Designing a minibinder against a DNA cytosine methyltransferase

The target, a DNA cytosine methyltransferase from Oxalobacteraceae (possibly just one domain): MELSQLKTVIMSQFIPTIEAIDLFCGAGGLSFGLKQAGVQVKLGIDLDPACAYPYEENTQAKFLKRNIFDVKGSELESYYSPNAIRLLAGCAPCQPFSTLANGRDTSADQKWGLLGEFARLVKELKPELVTMDEVP

The starting 80-residue minibinder: MAVFILAIPEKDGGSTISIKLKNLPDLEIPAAPGRSLLIFVNPSSLSEEELEELRKESEKKRKKLSPKEKKIAEVFEEAF

Here is the predicted structure of the unmutated complex.
């Protein structure tokens, strides 16, 4: 049996799934929608520990309390299966940043804030897919 | 440069984004009412034909983006 024929047989019997990590996952609205679309959600990340119970109840996926600024793409890689199509998803709030700044002008910081960290993780992880869910 | 696909909710509150690519599983994501969903595909996951087709569709939809959506797209297109 030639190696190319073996690869063809294996690939035809092995359908990769789309696996997602949900950045800024909250109570799991985006993750739940992804799950309904057939995406396997592996992990939700949020800094607010109050999200843990509703997230896990809504999605049956693992919740991780972390500050995204401290998370590296290599850490995220370990949550994906080796042959998965990797989706990095999130709903990065572009406006809550000004609230955290207590009235300071944060327009420049907003460029590099949570949206910038999402983009950094994309650069480090190089996923096949990225989804960004946000309010117009 | 990444390719993006914008989904805009329908007036009756329901829509589904259908993504069919040769090297990726089919993906159908429901868009929530009143929200925008931006999807970015790594060019390395695409054939040259798929890349050209998605670039054409993405260019057409780019003109309909809000200023906020354009900023998000610029940020992610530079990340890949």
């Amino acid at each position: 049996m030639e190696l190319s024929q073996l690869k063809t047989v294996i690939m035809s019997q092995f359908i990769p799934t789309i696996e997602a990590i949900d950045l800024f996952c909250g109570a799991g609205g985006l993750s739940f929608g992804l799950k309904q679309a057939g995406v396997q959600v592996k992990l939700g990340i949020d800094l607010d520990p109050a999200c843990a119970y509703p997230y896990e109840e809504n999605t049956q996926a693992k919740f991780l309390k972390r500050n995204i600024f401290d998370v590296k793409g290599s850490e995220l890689e370990s949550y994906y299966s080796p042959n998965a199509i990797r989706l990095l998803a999130g709903c990065a709030p572009c406006q809550p940043f000004s609230t955290l700044a207590n009235g300071r002008d944060t327009s420049a910081d907003q460029k590099w804030g949570l949206l910038g960290e999402f983009a950094r993780l994309v650069k480090e992880l190089k996923p096949e897919l990225v989804t960004m869910d946000e309010v117009p | 440069m990444a390719v993006f696909i914008l989904a805009i909710p329908e007036k009756d509150g329901g829509s589904t984004i259908s993504i069919k690519l040769k090297n990726l599983p089919d993906l159908e994501i429901p868009a929530a009412p009143g929200r925008s969903l931006l999807i970015f595909v790594n060019p390395s996951s695409l054939s040259e034909e798929e890349l050209e087709e998605l670039r054409k569709e993405s260019e057409k939809k780019r003109k309909k983006l809000s200023p906020k959506e354009k900023k998000i797209a610029e940020v992610f297109e530079e990340a890949f």

The site includes a target strand, Leu129 to Glu134, and a helical face bearing Leu115, Phe118, Ala119 and Val122. Binder residues 36 to 41 pair with the strand, while the binder's second helix covers the helical face. All structures and binding effects here are calculated, and none has been measured. Mutations always refer to the binder. Each design is built on and compared with the reference, the best design so far, which is initially the starting sequence.

What does S36I + N42P + A73L + F76L do?

Prediction: The modelled interface deteriorates sharply, leaving no reliable binding pose. In the reference, binder Ser36 and Asn42 hold the two ends of the strand pairing through backbone hydrogen bonds to target Glu134 and Glu128. Proline lacks an amide hydrogen and may undo one end, though no mutation is isolated.

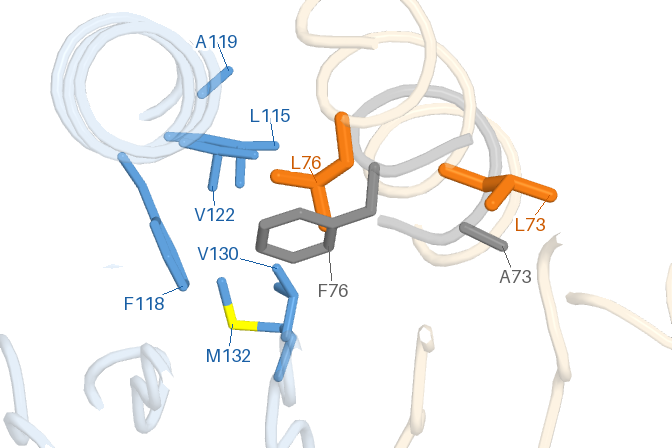
F76L and A73L near target Leu115, Phe118 and Met132, with old side chains gray, new ones orange and target residues blue. These views use one predicted model apiece and draw its polar contacts as dashes; the text goes by what most predictions agree on, which may be fewer bonds.

How does P25V + E28R + L38M + K68L fare?

Prediction: Expected affinity is essentially unchanged, and the reference stays. Binder Leu68 gives up lysine's salt bridge to target Glu134, while Met38 keeps the backbone bond to target Met132. That salt bridge appears dispensable in this combination.

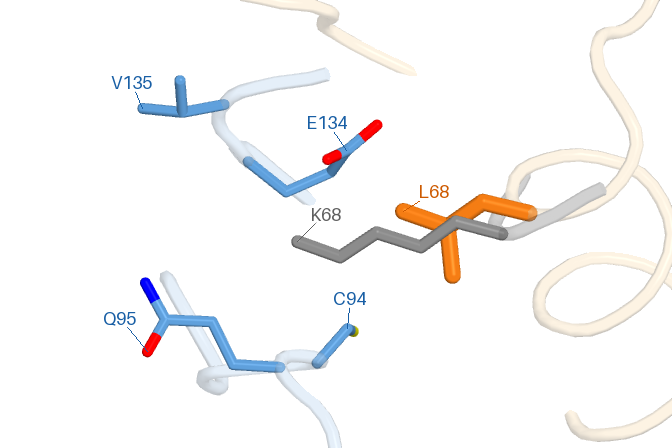
K68L beside target Cys94, Glu134 and Val135.

What follows from L27V + F40L + E69Q + F76L?

Prediction: This design is expected to reduce affinity. Binder Gln69 replaces a like-charge encounter with target Glu134 by a hydrogen bond, but Leu76 no longer reaches target Val122 or Val130. Shrinking three hydrophobic side chains together may loosen the packing.

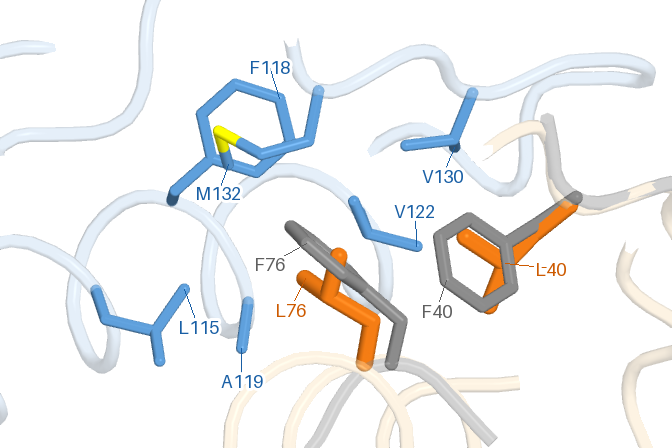
F76L and F40L with target Phe118, Val122 and Val130.

What about E28D + S36A + I72L + F76Y?

Prediction: A large reduction in affinity is expected, with no dependable pose. Binder Ile72 and Phe76 ordinarily pack against target Met132. Tyrosine may bring an unpartnered hydroxyl into this greasy patch, and Ala36 removes a hydroxyl beside target Glu134; either could contribute.

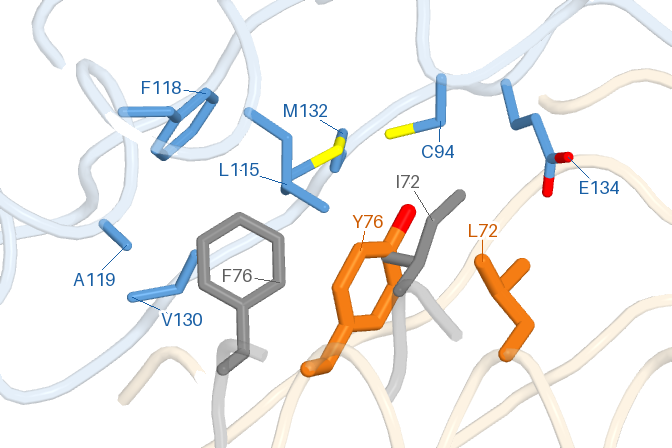
F76Y and I72L near target Leu115, Met132 and Glu134.

How does F40Q + A79I + F80H affect binding?

Prediction: The modelled interface deteriorates so badly that the binder's placement is uncertain. Binder Phe40 and Phe80 both cover target Val130 in the reference, a job probably ill suited to polar replacements. Ile79 also adds bulk where alanine meets the target helix.

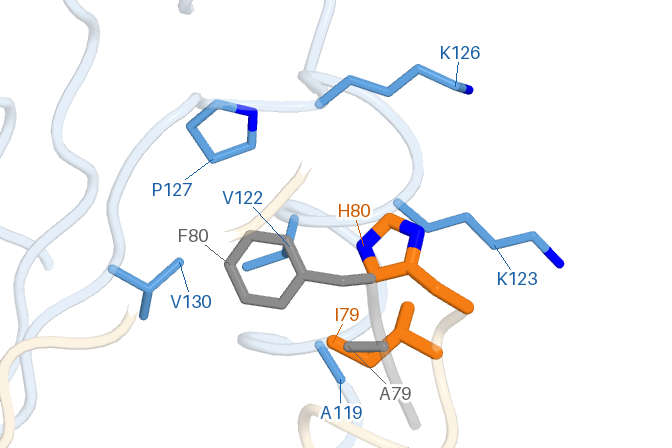
A79I and F80H near target Ala119, Val122 and Val130.

What is the effect of S36W + V75I + F76K?

Prediction: Affinity is expected to fall steeply, and no convincing complex forms. Binder Lys76 puts a charge where phenylalanine lies among hydrophobic target residues such as Leu115 and Phe118, which is probably costly. Trp36 may also crowd the strand pairing.

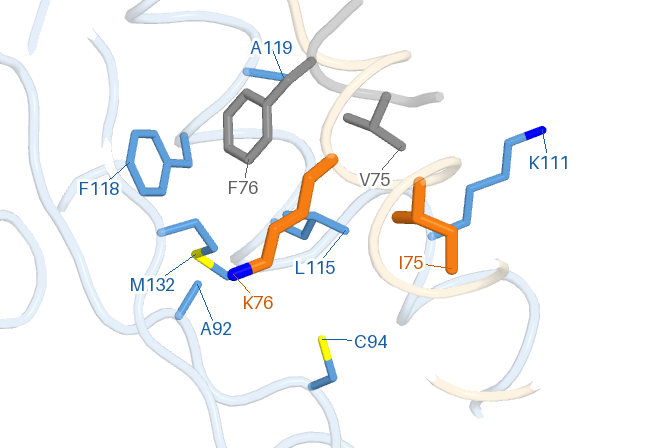
F76K and V75I, overlaid on the earlier pose, with target Leu115, Phe118 and Met132.

How does L37W + I39Q + A79E compare?

Prediction: Here the modelled interface deteriorates severely, with no trustworthy pose. In the reference, binder Ile39 rests on target Thr131, and Ala79 on target Ala119 and Val122. Polar replacements may pay for shedding water without finding partners.

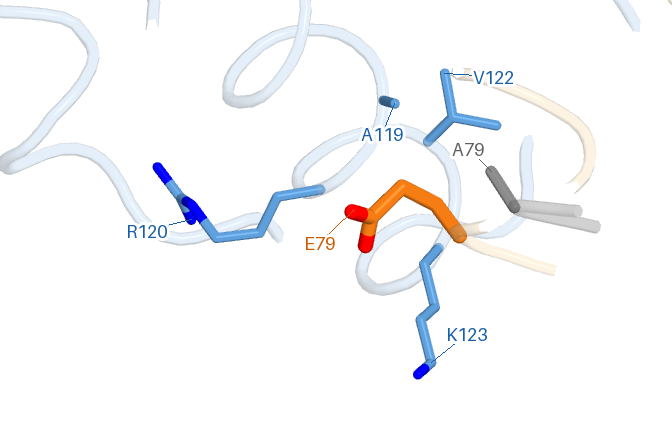
A79E beside target Ala119, Val122 and Lys123.

What happens with L24I + L27A + L37Y + L38K?

Prediction: These mutations are expected to reduce affinity. Binder Ala27 loses contact with target Ile18, and Tyr37 leans on target Leu30 instead of Asp133. Lys38 bonds to target Thr131 in place of the backbone pairing with Met132, suggesting a disturbed strand.

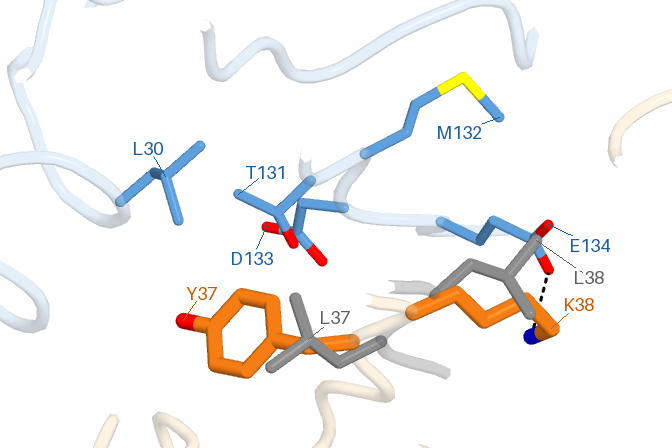
L37Y and L38K with target Leu30, Thr131, Met132 and Asp133.

What does I8P + L24I + L38I + I39L do?

Prediction: The design is expected to enhance affinity and becomes the reference, carrying all four mutations forward. Binder Leu39 now touches target Leu129 as well as Thr131, and Ile38 preserves the pairing with target Met132. Binder Pro8 makes no lasting contact, but its neighbour Pro9 gains target Pro136, perhaps through a reshaped loop. Ile24 loses target Ile85, and the gain cannot be assigned to one mutation.

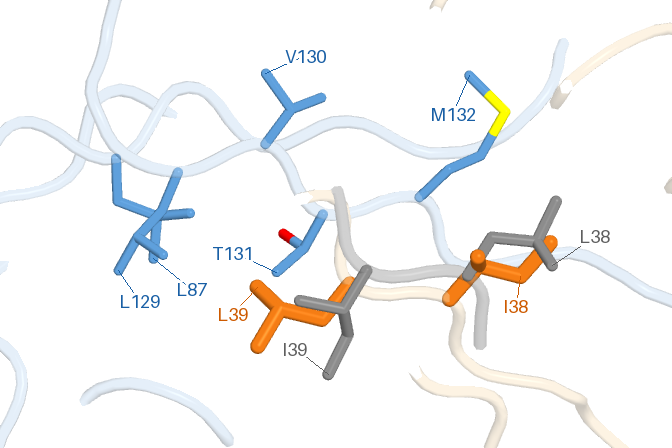
I39L and L38I along target Leu129, Thr131 and Met132.

How does S36Y + K71N + E78D + A79H fare?

Prediction: Much lower affinity is expected, and the pose is unresolved. Binder Lys71 normally lies against target Trp112, which the shorter asparagine may not reach. Tyr36 and His79 put rings where small side chains meet the target, so crowding is also plausible.

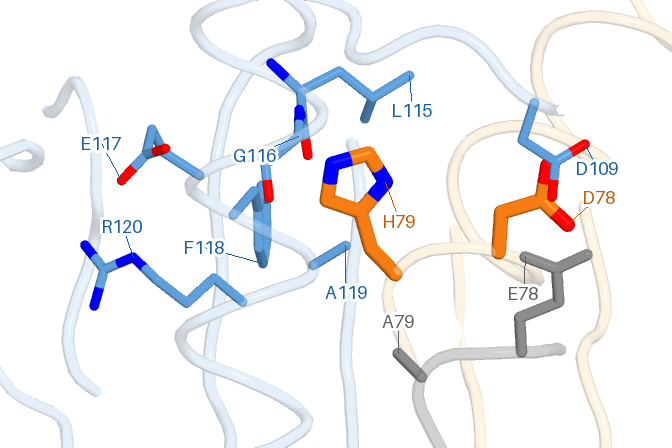
A79H and E78D, overlaid on the earlier pose, near target Leu115, Ala119 and Arg120.

What follows from F76L + A79P + F80M?

Prediction: The modelled interface deteriorates greatly. Binder Leu76 touches only target Ala119, while Pro79 and Met80 leave target Val122 for Lys123. Proline probably distorts the end of the binder helix just as both aromatic rings are removed.

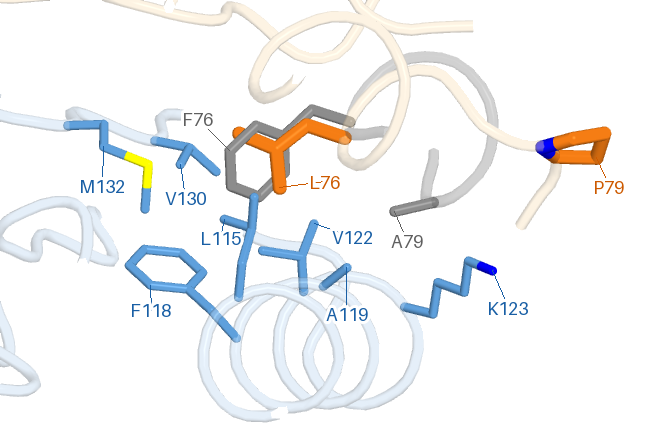
F76L and A79P with target Ala119, Val122 and Lys123.

What about I24F + R35K + I38E?

Prediction: This combination is expected to reduce affinity markedly. Binder Lys35 keeps its positive charge yet loses arginine's salt bridge to target Asp133, and Glu38 sits near the like-charged target Glu134. Binder Phe24 regains target Ile85, apparently too little to compensate.

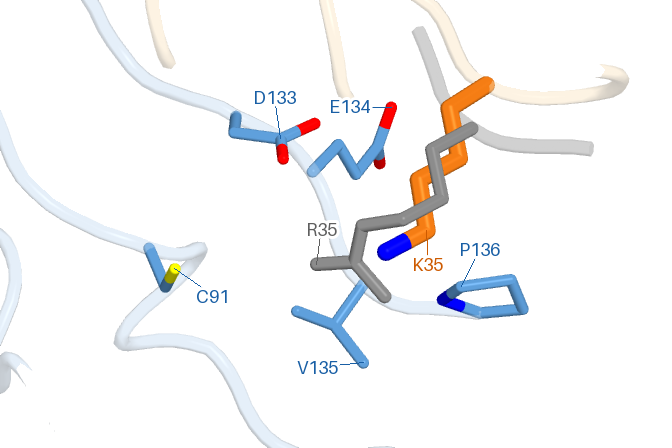
R35K beside target Asp133, Glu134 and Pro136.

How does P9A + S36D + V41T + V75N affect binding?

Prediction: The modelled interface deteriorates drastically, with no credible pose. Binder Asp36 would place a negative charge beside target Glu134. Thr41 and Asn75 make the binder more polar where it covers target Leu129 and Leu115, which may add to the cost.

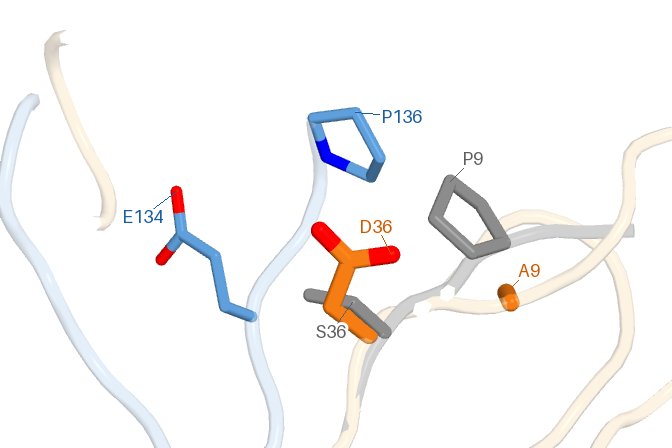
S36D and P9A near target Glu134 and Pro136.

What is the effect of L27F + K68I + E69R?

Prediction: Affinity is expected to be reduced. The salt bridge to target Glu134 passes from binder position 68 to Arg69, Ile68 meets target Trp112, and Phe27 adds target Leu129. Binder Pro9 loses target Pro136, but the contacts do not clearly explain the decline.

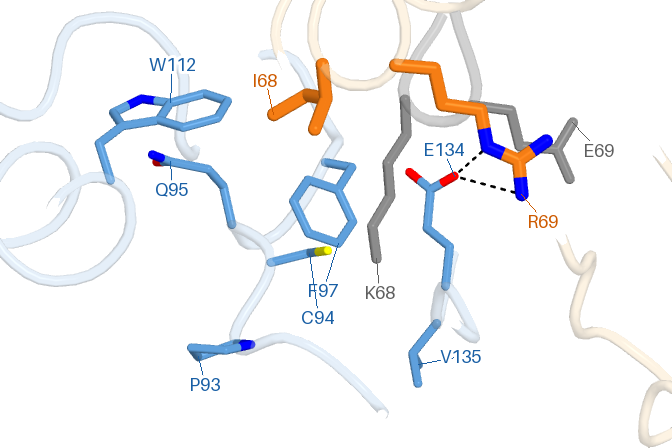
K68I and E69R with target Cys94, Trp112 and Glu134.

How does I29L + K68R + F76L compare?

Prediction: The modelled interface improves, and all three mutations enter the reference. Binder Arg68 keeps the salt bridge to target Glu134 and adds packing and a hydrogen bond with target Cys94, plausibly thanks to its broad guanidinium group. Leu29 still touches target Leu34. Leu76 retains only target Phe118 and Ala119, so it may be tolerated rather than helpful.

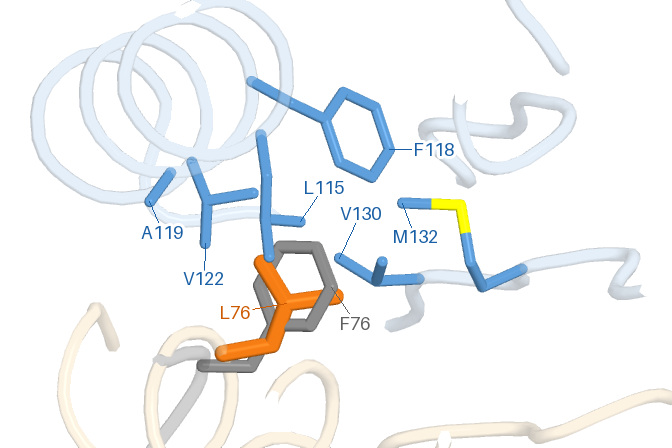
F76L among target Leu115, Phe118, Ala119 and Met132.

What happens with D12G + P30E + S45V?

Prediction: No appreciable change in affinity is expected, so the reference stays. Binder positions 12 and 30 have no persistent target contact before or after. Val45 packs against target Glu128, which serine only grazes, while small gains and losses elsewhere seem to cancel.

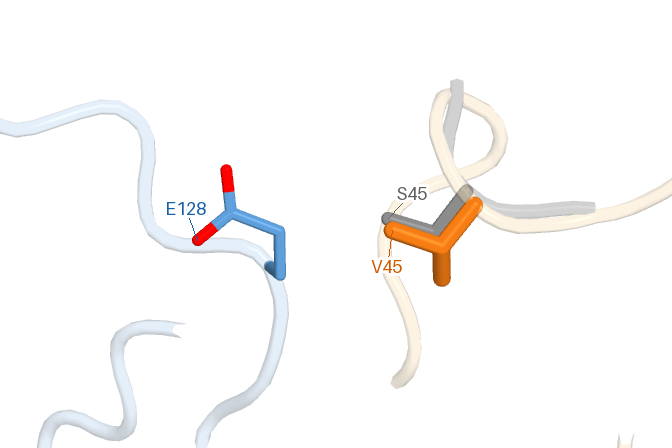
S45V beside target Glu128.

What does L29P + R35E + L39Q do?

Prediction: A severe reduction in affinity is expected, without a reliable pose. Binder Glu35 would face target Asp133 with a like charge in place of a salt bridge. Pro29 may disrupt a binder strand, and Gln39 removes hydrophobic cover from target Leu129.

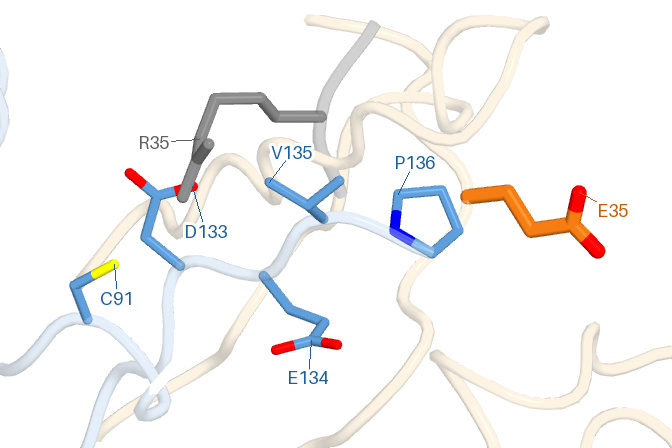
R35E, overlaid on the earlier pose, with target Asp133 and Glu134.

The best design overall carries I8P + L24I + I29L + L38I + I39L + K68R + F76L. Its modelled interface is confident and greatly improved over the start.

Its sequence: MAVFILAPPEKDGGSTISIKLKNIPDLELPAAPGRSLILFVNPSSLSEEELEELRKESEKKRKKLSPREKKIAEVLEEAF

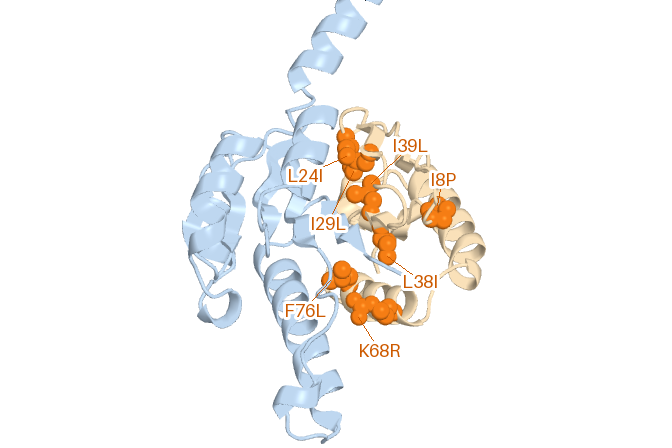
The final complex, with the target pale blue, the binder pale orange and side chains that differ from the start as orange spheres.

Because mutations always come in groups, preferences at single positions remain inferences. The predictions favor intact backbone pairing from binder Ser36 to Asn42 along target Glu134 to Glu128, with hydrophobic side chains at binder positions 38 to 41. At the acidic end, they favor binder Arg35 against target Asp133 and Arg68 against target Glu134 and Cys94. Binder Ser36, which hydrogen-bonds to the backbone of target Glu134, is best kept, since every design replacing it loses a reliable pose.

Against the target helix, the predictions favor hydrophobic binder residues at 72, 75 and 76, a small Ala79 and an aromatic Phe80. Binder Leu27 and Leu29 add nonpolar contacts with target Ile18 and Leu34. The changes to avoid are polar or charged groups on these hydrophobic surfaces, acids near target Asp133 and Glu134, bulk at binder positions 36 and 79, and proline within the contacting strands or helix.